# Side-chain changes in a minibinder designed against a Flavobacterium DUF1569 protein

The target was a DUF1569 domain-containing protein from an unclassified Flavobacterium: MKNIFNPENNKELMERLQKLSPDSQKQWGKMTVSQMLLHCQKPLEVAEQKLVVKRGFISFLFGKMMKTKLINKGESFTQNLPTAKEFIIDTEVDFEKEKQTLKNMLEDYGLRGESVIVMATHPFFGNLSPEEWGILFYKHLDHHFTQFSV

The starting design was a 92-residue minibinder: NELYEYLKELLKNEELSETNREIISNLAERVKNSDEEDLDDFEYNKKLARALLEDMEKRGGDEEELMEAFGMDEFEFDFLKAVANGEEEDFV

Predicted complex (target, then binder):
Amino acid sequence: MKNIFNPENNKELMERLQKLSPDSQKQWGKMTVSQMLLHCQKPLEVAEQKLVVKRGFISFLFGKMMKTKLINKGESFTQNLPTAKEFIIDTEVDFEKEKQTLKNMLEDYGLRGESVIVMATHPFFGNLSPEEWGILFYKHLDHHFTQFSV
Amino acid sequence: NELYEYLKELLKNEELSETNREIISNLAERVKNSDEEDLDDFEYNKKLARALLEDMEKRGGDEEELMEAFGMDEFEFDFLKAVANGEEEDFV
């Protein structure tokens, strides 16, 4: 399984990020490319305990099933999966700022590896190992980069 | 169990309608009486979701108020309904 902490996979994501422009067109959903760039930072901030998200009802009932589908069976994110309200971006967003911020986070993860993970519990999926966090981060970025044709 | 503790915290909300308080209380009782292994089982949790929705319909509960009490948005509630009806694979 691809993993954000793997140097080759991290480099792939970095190269895809660099292809995004303010004019990048979404294939589905409501987010602009700038909003997507900020949205992708939120799960990383949760893992680093810089953003606190309480576990919700859907997570308690179905989080393990969703984890199994994404991580153990290698299934892709679906376009309609629930998103924590702390991850919803409905404001105007500075493209260059958020592109640079996400780039810096990817570089940091490439250098520090799994040590960036402080939080054991994902607000949707429940308990994750550092490796599972890395797989999830890759899948989440891959999903949204694909959403914008990169 | 974590789900039971979560539901008990929701019941502390003094602004819940009597109808929604009863709906949440009934779910909490089902969860309290459940084995830990069942609460880790997807099919079992689908039945819990179905029971919640049936109880809401039977009692004439307000969907919007219930969503707000659980902290769910419209997409989360639609997902809950889809899973309760065995339609979770339609979310692609």

All structures and binding outcomes described here came from computation, not measurement.

The site centred on a hydrophobic helical stretch of the target bearing F57, I58, F60, L61, F62 and M65, flanked by the basic R55 and K69 and a loop containing T78 and P82. In the starting model, binder residues L3, Y6, L27, L52, F70, M72 and L80 surrounded target F57, while binder F42, F79, L80 and V83 met target F62. Binder E2 and E89 formed salt bridges with target R55 and K69, respectively. Each variant was compared with its parent, the best design at that point.

## 1. Y6→T

The predicted effect of Y6→T was to reduce binding greatly. In the parent, Y6 on binder helix 1 lay against target F57 and F60; with threonine, the binder could not be placed reliably on the target. A short, β-branched side chain probably could not replace the ring's contact with these phenylalanines, and may also have suited the helix less well. Y6 was retained.

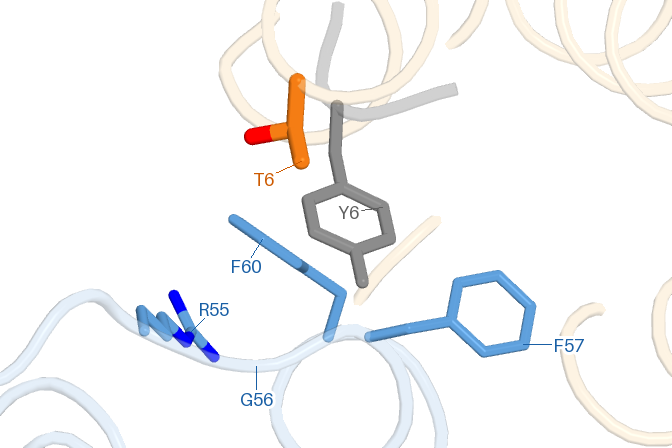
Y6→T with target R55, G56, F57 and F60, showing the old side chain in gray, the new one in orange and target residues in blue. Each close-up shows one of several predicted models, with close polar atoms joined by dashes; the text counts only contacts that most of the models share.

## 2. L3→I

Relative to the parent, L3→I was predicted to bind worse. Leucine on binder helix 1 had contacted target F57 and F60, whereas isoleucine met target L61 in a shifted pose. Binder D73 and E76 gained contacts with target K85 and I58, but binder L80 left target F57 and binder E89 lost its salt bridge to target K69. Because both side chains are hydrophobic and equal in size, shape probably mattered here. The change was discarded.

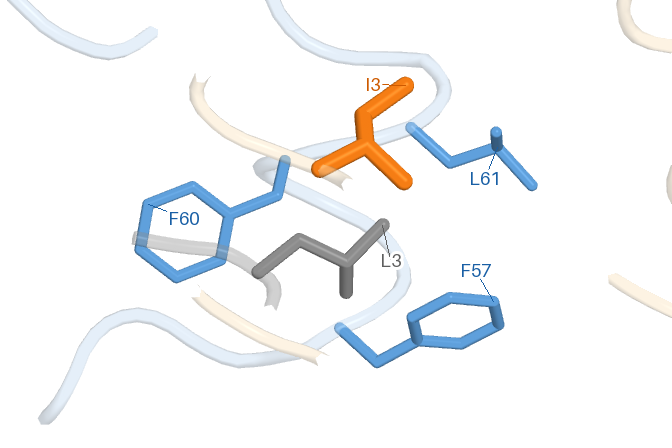
L3→I with target F57, F60 and L61.

## 3. D40→L + L48→F

For D40→L + L48→F, computed binding was essentially flat. Binder D40 on helix 3 and L48 on helix 4 had only grazed target K64 and L61, respectively, and their replacements made fuller contact with the same partners. The pose moved, bringing binder L3, L7 and N45 against target L61, F57 and F62, respectively, while binder E89 lost its salt bridge to target K69. Gains and losses may have offset each other. Neither change was kept.

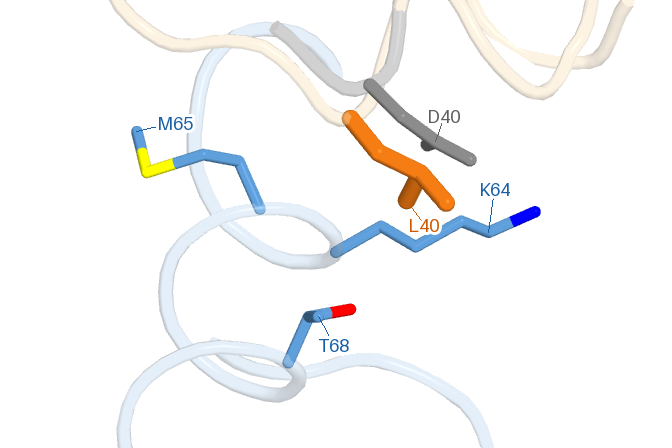
D40→L with target K64, M65 and T68, the parent superposed on the new pose.

## 4. F70→L

F70→L made the design a roughly equivalent binder in the prediction. Leucine on binder helix 5 contacted target F57 as phenylalanine had, suggesting that this contact did not require a ring. Binder L3, L7 and D40 gained contacts with target L61, F57 and K64, respectively, and the salt bridge from binder E89 to target K69 disappeared. The starting design remained the parent.

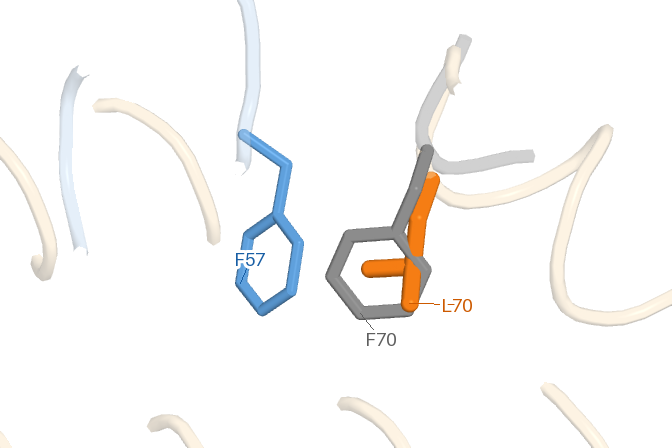
F70→L with target F57, the parent superposed on the new pose.

## 5. F75→S

With F75→S, predicted binding improved. F75 on binder helix 6 had made no consistent target contact, and serine only brushed target loop residues P82 and T83. Larger differences lay elsewhere: binder Y6 gained contact with target G56 and a hydrogen bond to the backbone of target F57, and binder L3 reached target L61. Binder F42 lost target F62, and binder N45 lost its packing and hydrogen bond with target L61.

Removing a bulky ring with no steady target partner may have let helix 1 settle more favorably, although the link was indirect. The variant became the parent.

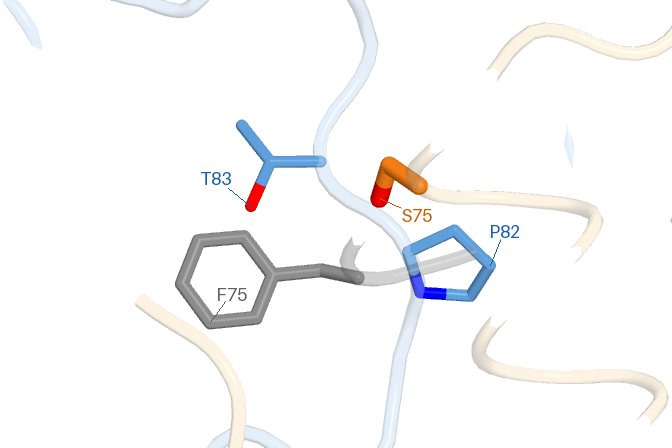
F75→S with target P82 and T83.

## 6. D40→A + D90→S

The modelled effect of D40→A + D90→S was to improve binding. In this parent, binder D40 lay against target K64 and T68 and hydrogen-bonded to the latter; alanine kept only the K64 contact. In the binder's C-terminal loop, D90 had skimmed target T78 and N80, whereas S90 formed a backbone hydrogen bond with T78. A main-chain hydrogen bond also appeared between binder L39 and target M65.

Smaller, uncharged side chains may have allowed a closer backbone approach, but the benefit could not be assigned to either change alone. Both were carried forward.

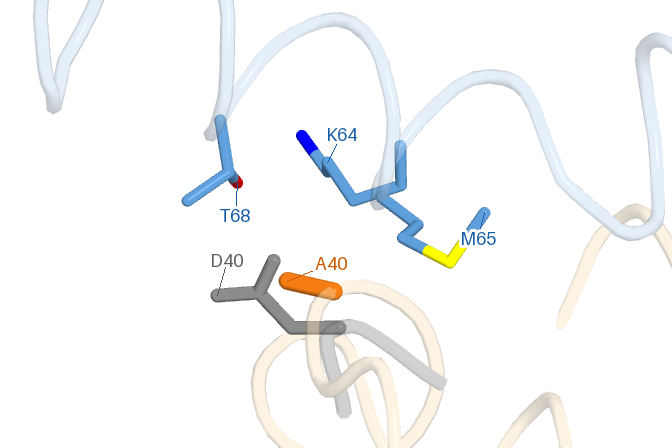
D40→A with target K64, M65 and T68.

## 7. F70→L

Relative to the new parent, F70→L was expected to bind about the same. Either side chain at binder position 70 rested on target F57. Binder L3 lost its contact with that ring, and the hydrogen bond between binder L39 and target M65 was absent, without evident cost. The change was not adopted.

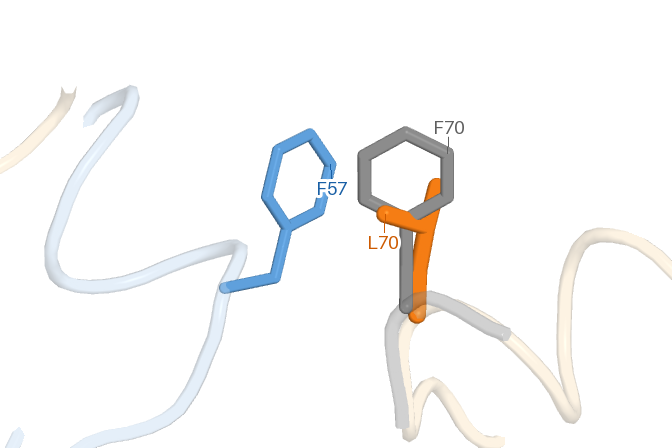
F70→L with target F57.

## 8. A49→S + F70→L

For A49→S + F70→L, predicted binding stayed about level. A49 on binder helix 4 had marginal contact with target F62, and serine was similarly peripheral to target L61 and F62, which may explain why a hydroxyl was tolerated beside this nonpolar patch. Binder L70 preserved the contact with target F57, while binder L48 and F79 lost target L61 and I58, respectively. The parent was retained.

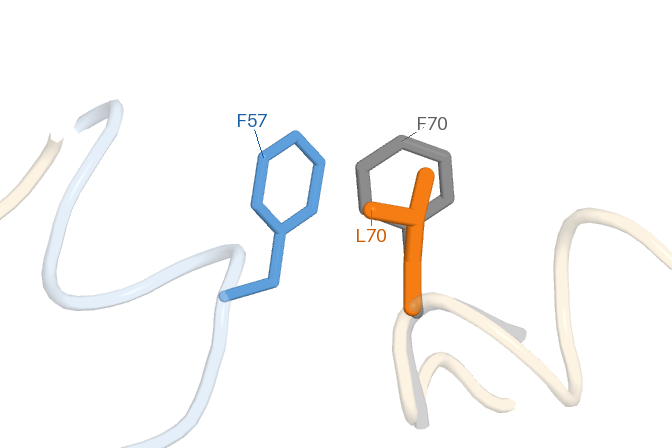
F70→L with target F57.

## 9. N45→A

N45→A yielded a binder computed to be comparable to the parent. Alanine on binder helix 4 contacted target F62 and M65 just as asparagine had, so the amide appeared dispensable in this background. Binder E88 lost its packing and salt bridge with target K69. The change was not kept.

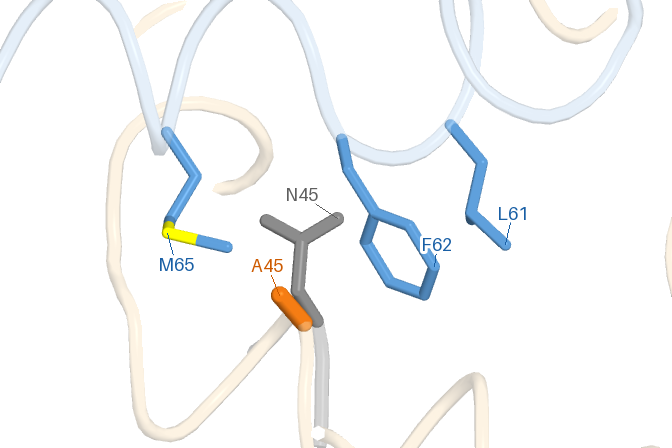
N45→A with target L61, F62 and M65.

## 10. F91→I

With F91→I, modelled binding held steady. F91 in the binder's C-terminal loop had only glancing contact with target T78 and L81, and isoleucine had no persistent partner on the target. The ring was probably contributing little to the interface. The parent was unchanged.

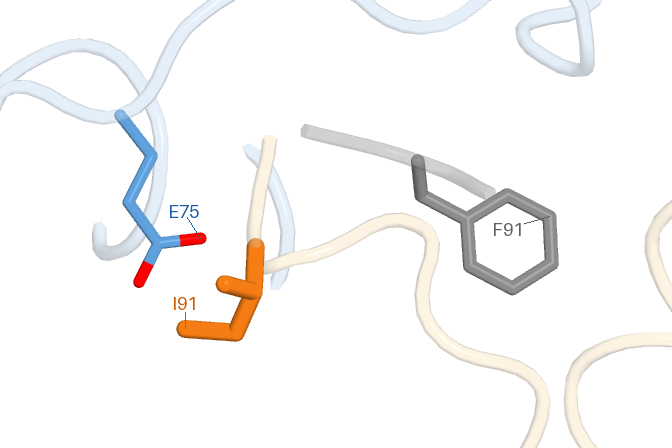
F91→I with target E75, the parent superposed on the new pose.

## 11. G86→A

The predicted effect of G86→A was to strengthen binding. Neither residue at this binder loop position made steady contact with the target. Binder F91 gained a backbone hydrogen bond to target N80, while binder E89 came near the like-charged target E75. Binder L39 lost its hydrogen bond to target M65, and binder F79 and E88 no longer packed against target I58 and K69, respectively.

These mixed differences did not explain the result. Alanine restricts the backbone more than glycine does and may have steadied the loop. The change was carried forward.

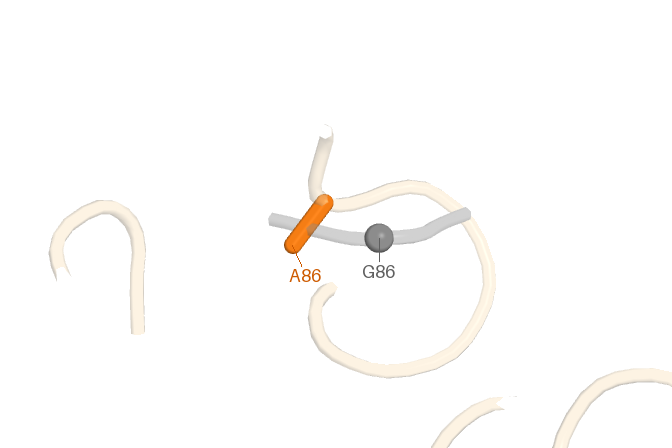
G86→A, with no target residue near enough to be drawn.

## 12. E76→M

Relative to the parent, E76→M was predicted to bind similarly. Glutamate on binder helix 6 had contacted target I58 and P82; methionine kept only I58, and binder L3 lost target F57. Replacing the charge beside these nonpolar residues brought no evident advantage, perhaps because glutamate's methylene groups already supplied adequate packing. E76 was retained.

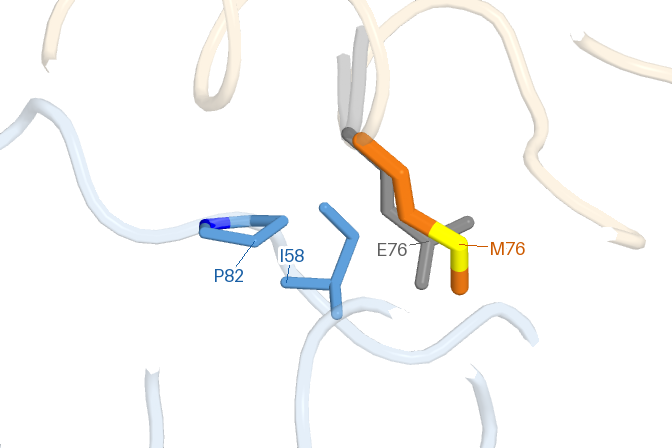
E76→M with target I58 and P82.

## 13. F70→L

For F70→L in the parent carrying A86, computed binding was again flat. Leucine took over the contact with target F57, and binder L3 lost its own contact with that residue, as in variant 7. An aliphatic side chain thus seemed sufficient but no better, and the change was set aside.

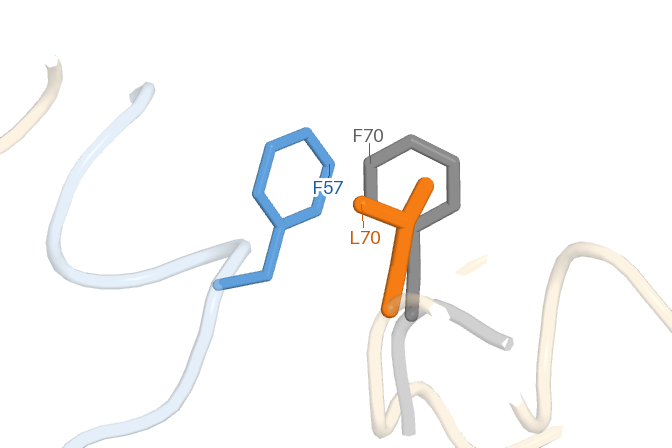
F70→L with target F57.

## 14. L27→F

L27→F made the design an approximately equivalent binder in the model. Leucine on binder helix 2 had contacted target F57, and the larger ring extended to target L61 as well. The main-chain hydrogen bond between binder L39 and target M65 returned, but binder E2 lost a salt bridge to target K64. As in variant 3, added hydrophobic contact coincided with a lost ion pair and gave no clear gain. L27 was retained.

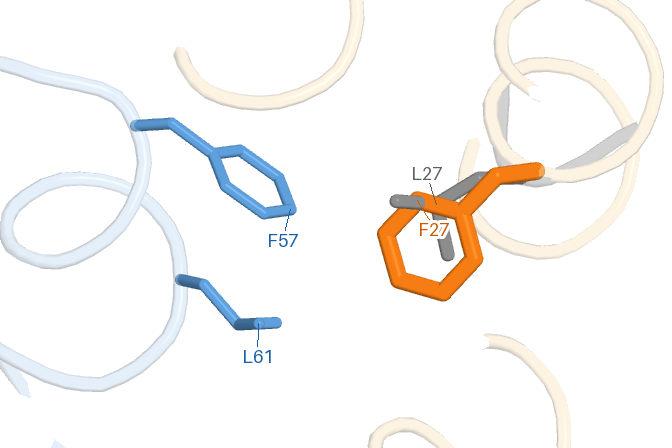
L27→F with target F57 and L61.

## 15. F91→A

With F91→A, predicted binding was maintained. Binder residue 91 hydrogen-bonded to target N80 through its backbone both before and after the change. Together with variant 10, this suggested that the aromatic side chain was unnecessary. The change was not adopted.

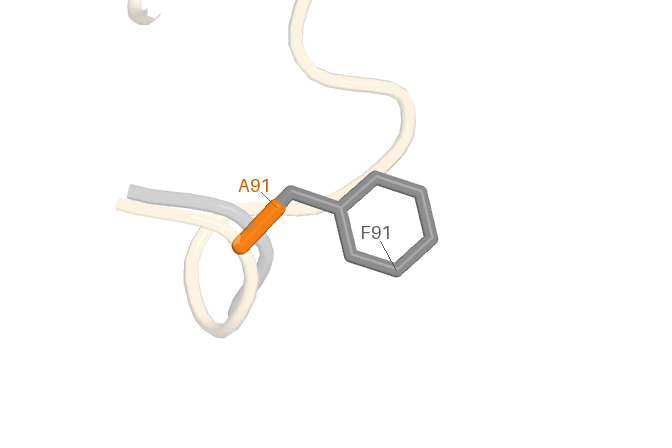
F91→A, with no target residue near enough to be drawn.

## 16. F70→L + E76→M

F70→L + E76→M did essentially nothing to computed binding. Binder L70 lay against target F57 and binder M76 against target I58 and P82, reproducing the contacts of the residues they replaced. Changes that had been neutral separately were also neutral together, and neither was kept.

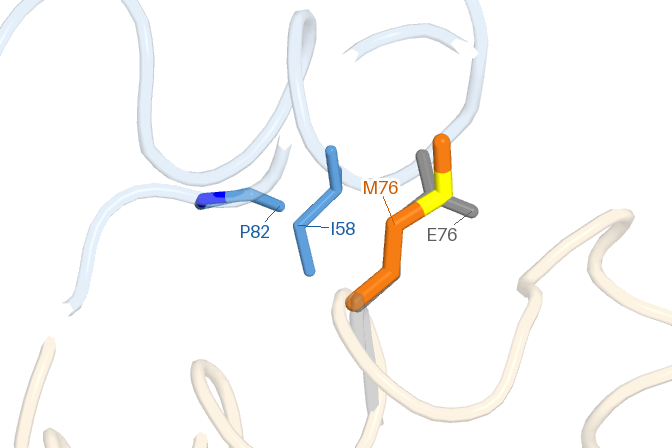
E76→M with target I58 and P82.

## The final design and what the predictions favored

The best design carried D40→A + F75→S + G86→A + D90→S: NELYEYLKELLKNEELSETNREIISNLAERVKNSDEEDLADFEYNKKLARALLEDMEKRGGDEEELMEAFGMDESEFDFLKAVANAEEESFV

It was predicted to bind far better than the starting design, and its interface was modelled with confidence.

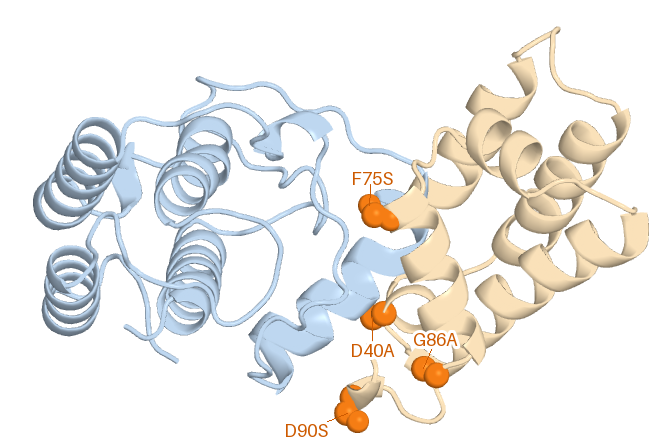
The final complex, with the target in pale blue, the binder in pale orange and side chains that differ from the start as orange spheres.

The predictions favored a hydrophobic surface around target F57 and F62. Binder L3, Y6, L7, L27, L52, F70 and M72 enclosed F57, and binder N45, A49, F79, L80 and V83 covered F62, with F79 also reaching target M66 and loop residues N80 to P82. At the rim, acidic binder side chains met basic target ones: E2 paired with R55 and K64, E36 with K64, and E89 with K73. The backbone of binder F91 and V92 hydrogen-bonded to target N80, K69 and T78. Many of these positions were never varied, so their roles rested on the modelled contacts alone.

The predicted gains came from small residues outside the hydrophobic centre: serine at binder position 75, alanine in place of glycine at 86, and alanine at 40 together with serine at 90. Binder positions 45, 70, 76 and 91 tolerated the alternatives tried, and extra hydrophobic bulk at 27, or at 40 and 48 together, offered no clear benefit. Helix 1 was the most sensitive region tested. There the predictions favored leucine at binder position 3 and tyrosine at position 6 against target F57 and F60, and argued against the β-branched replacements tried at those positions.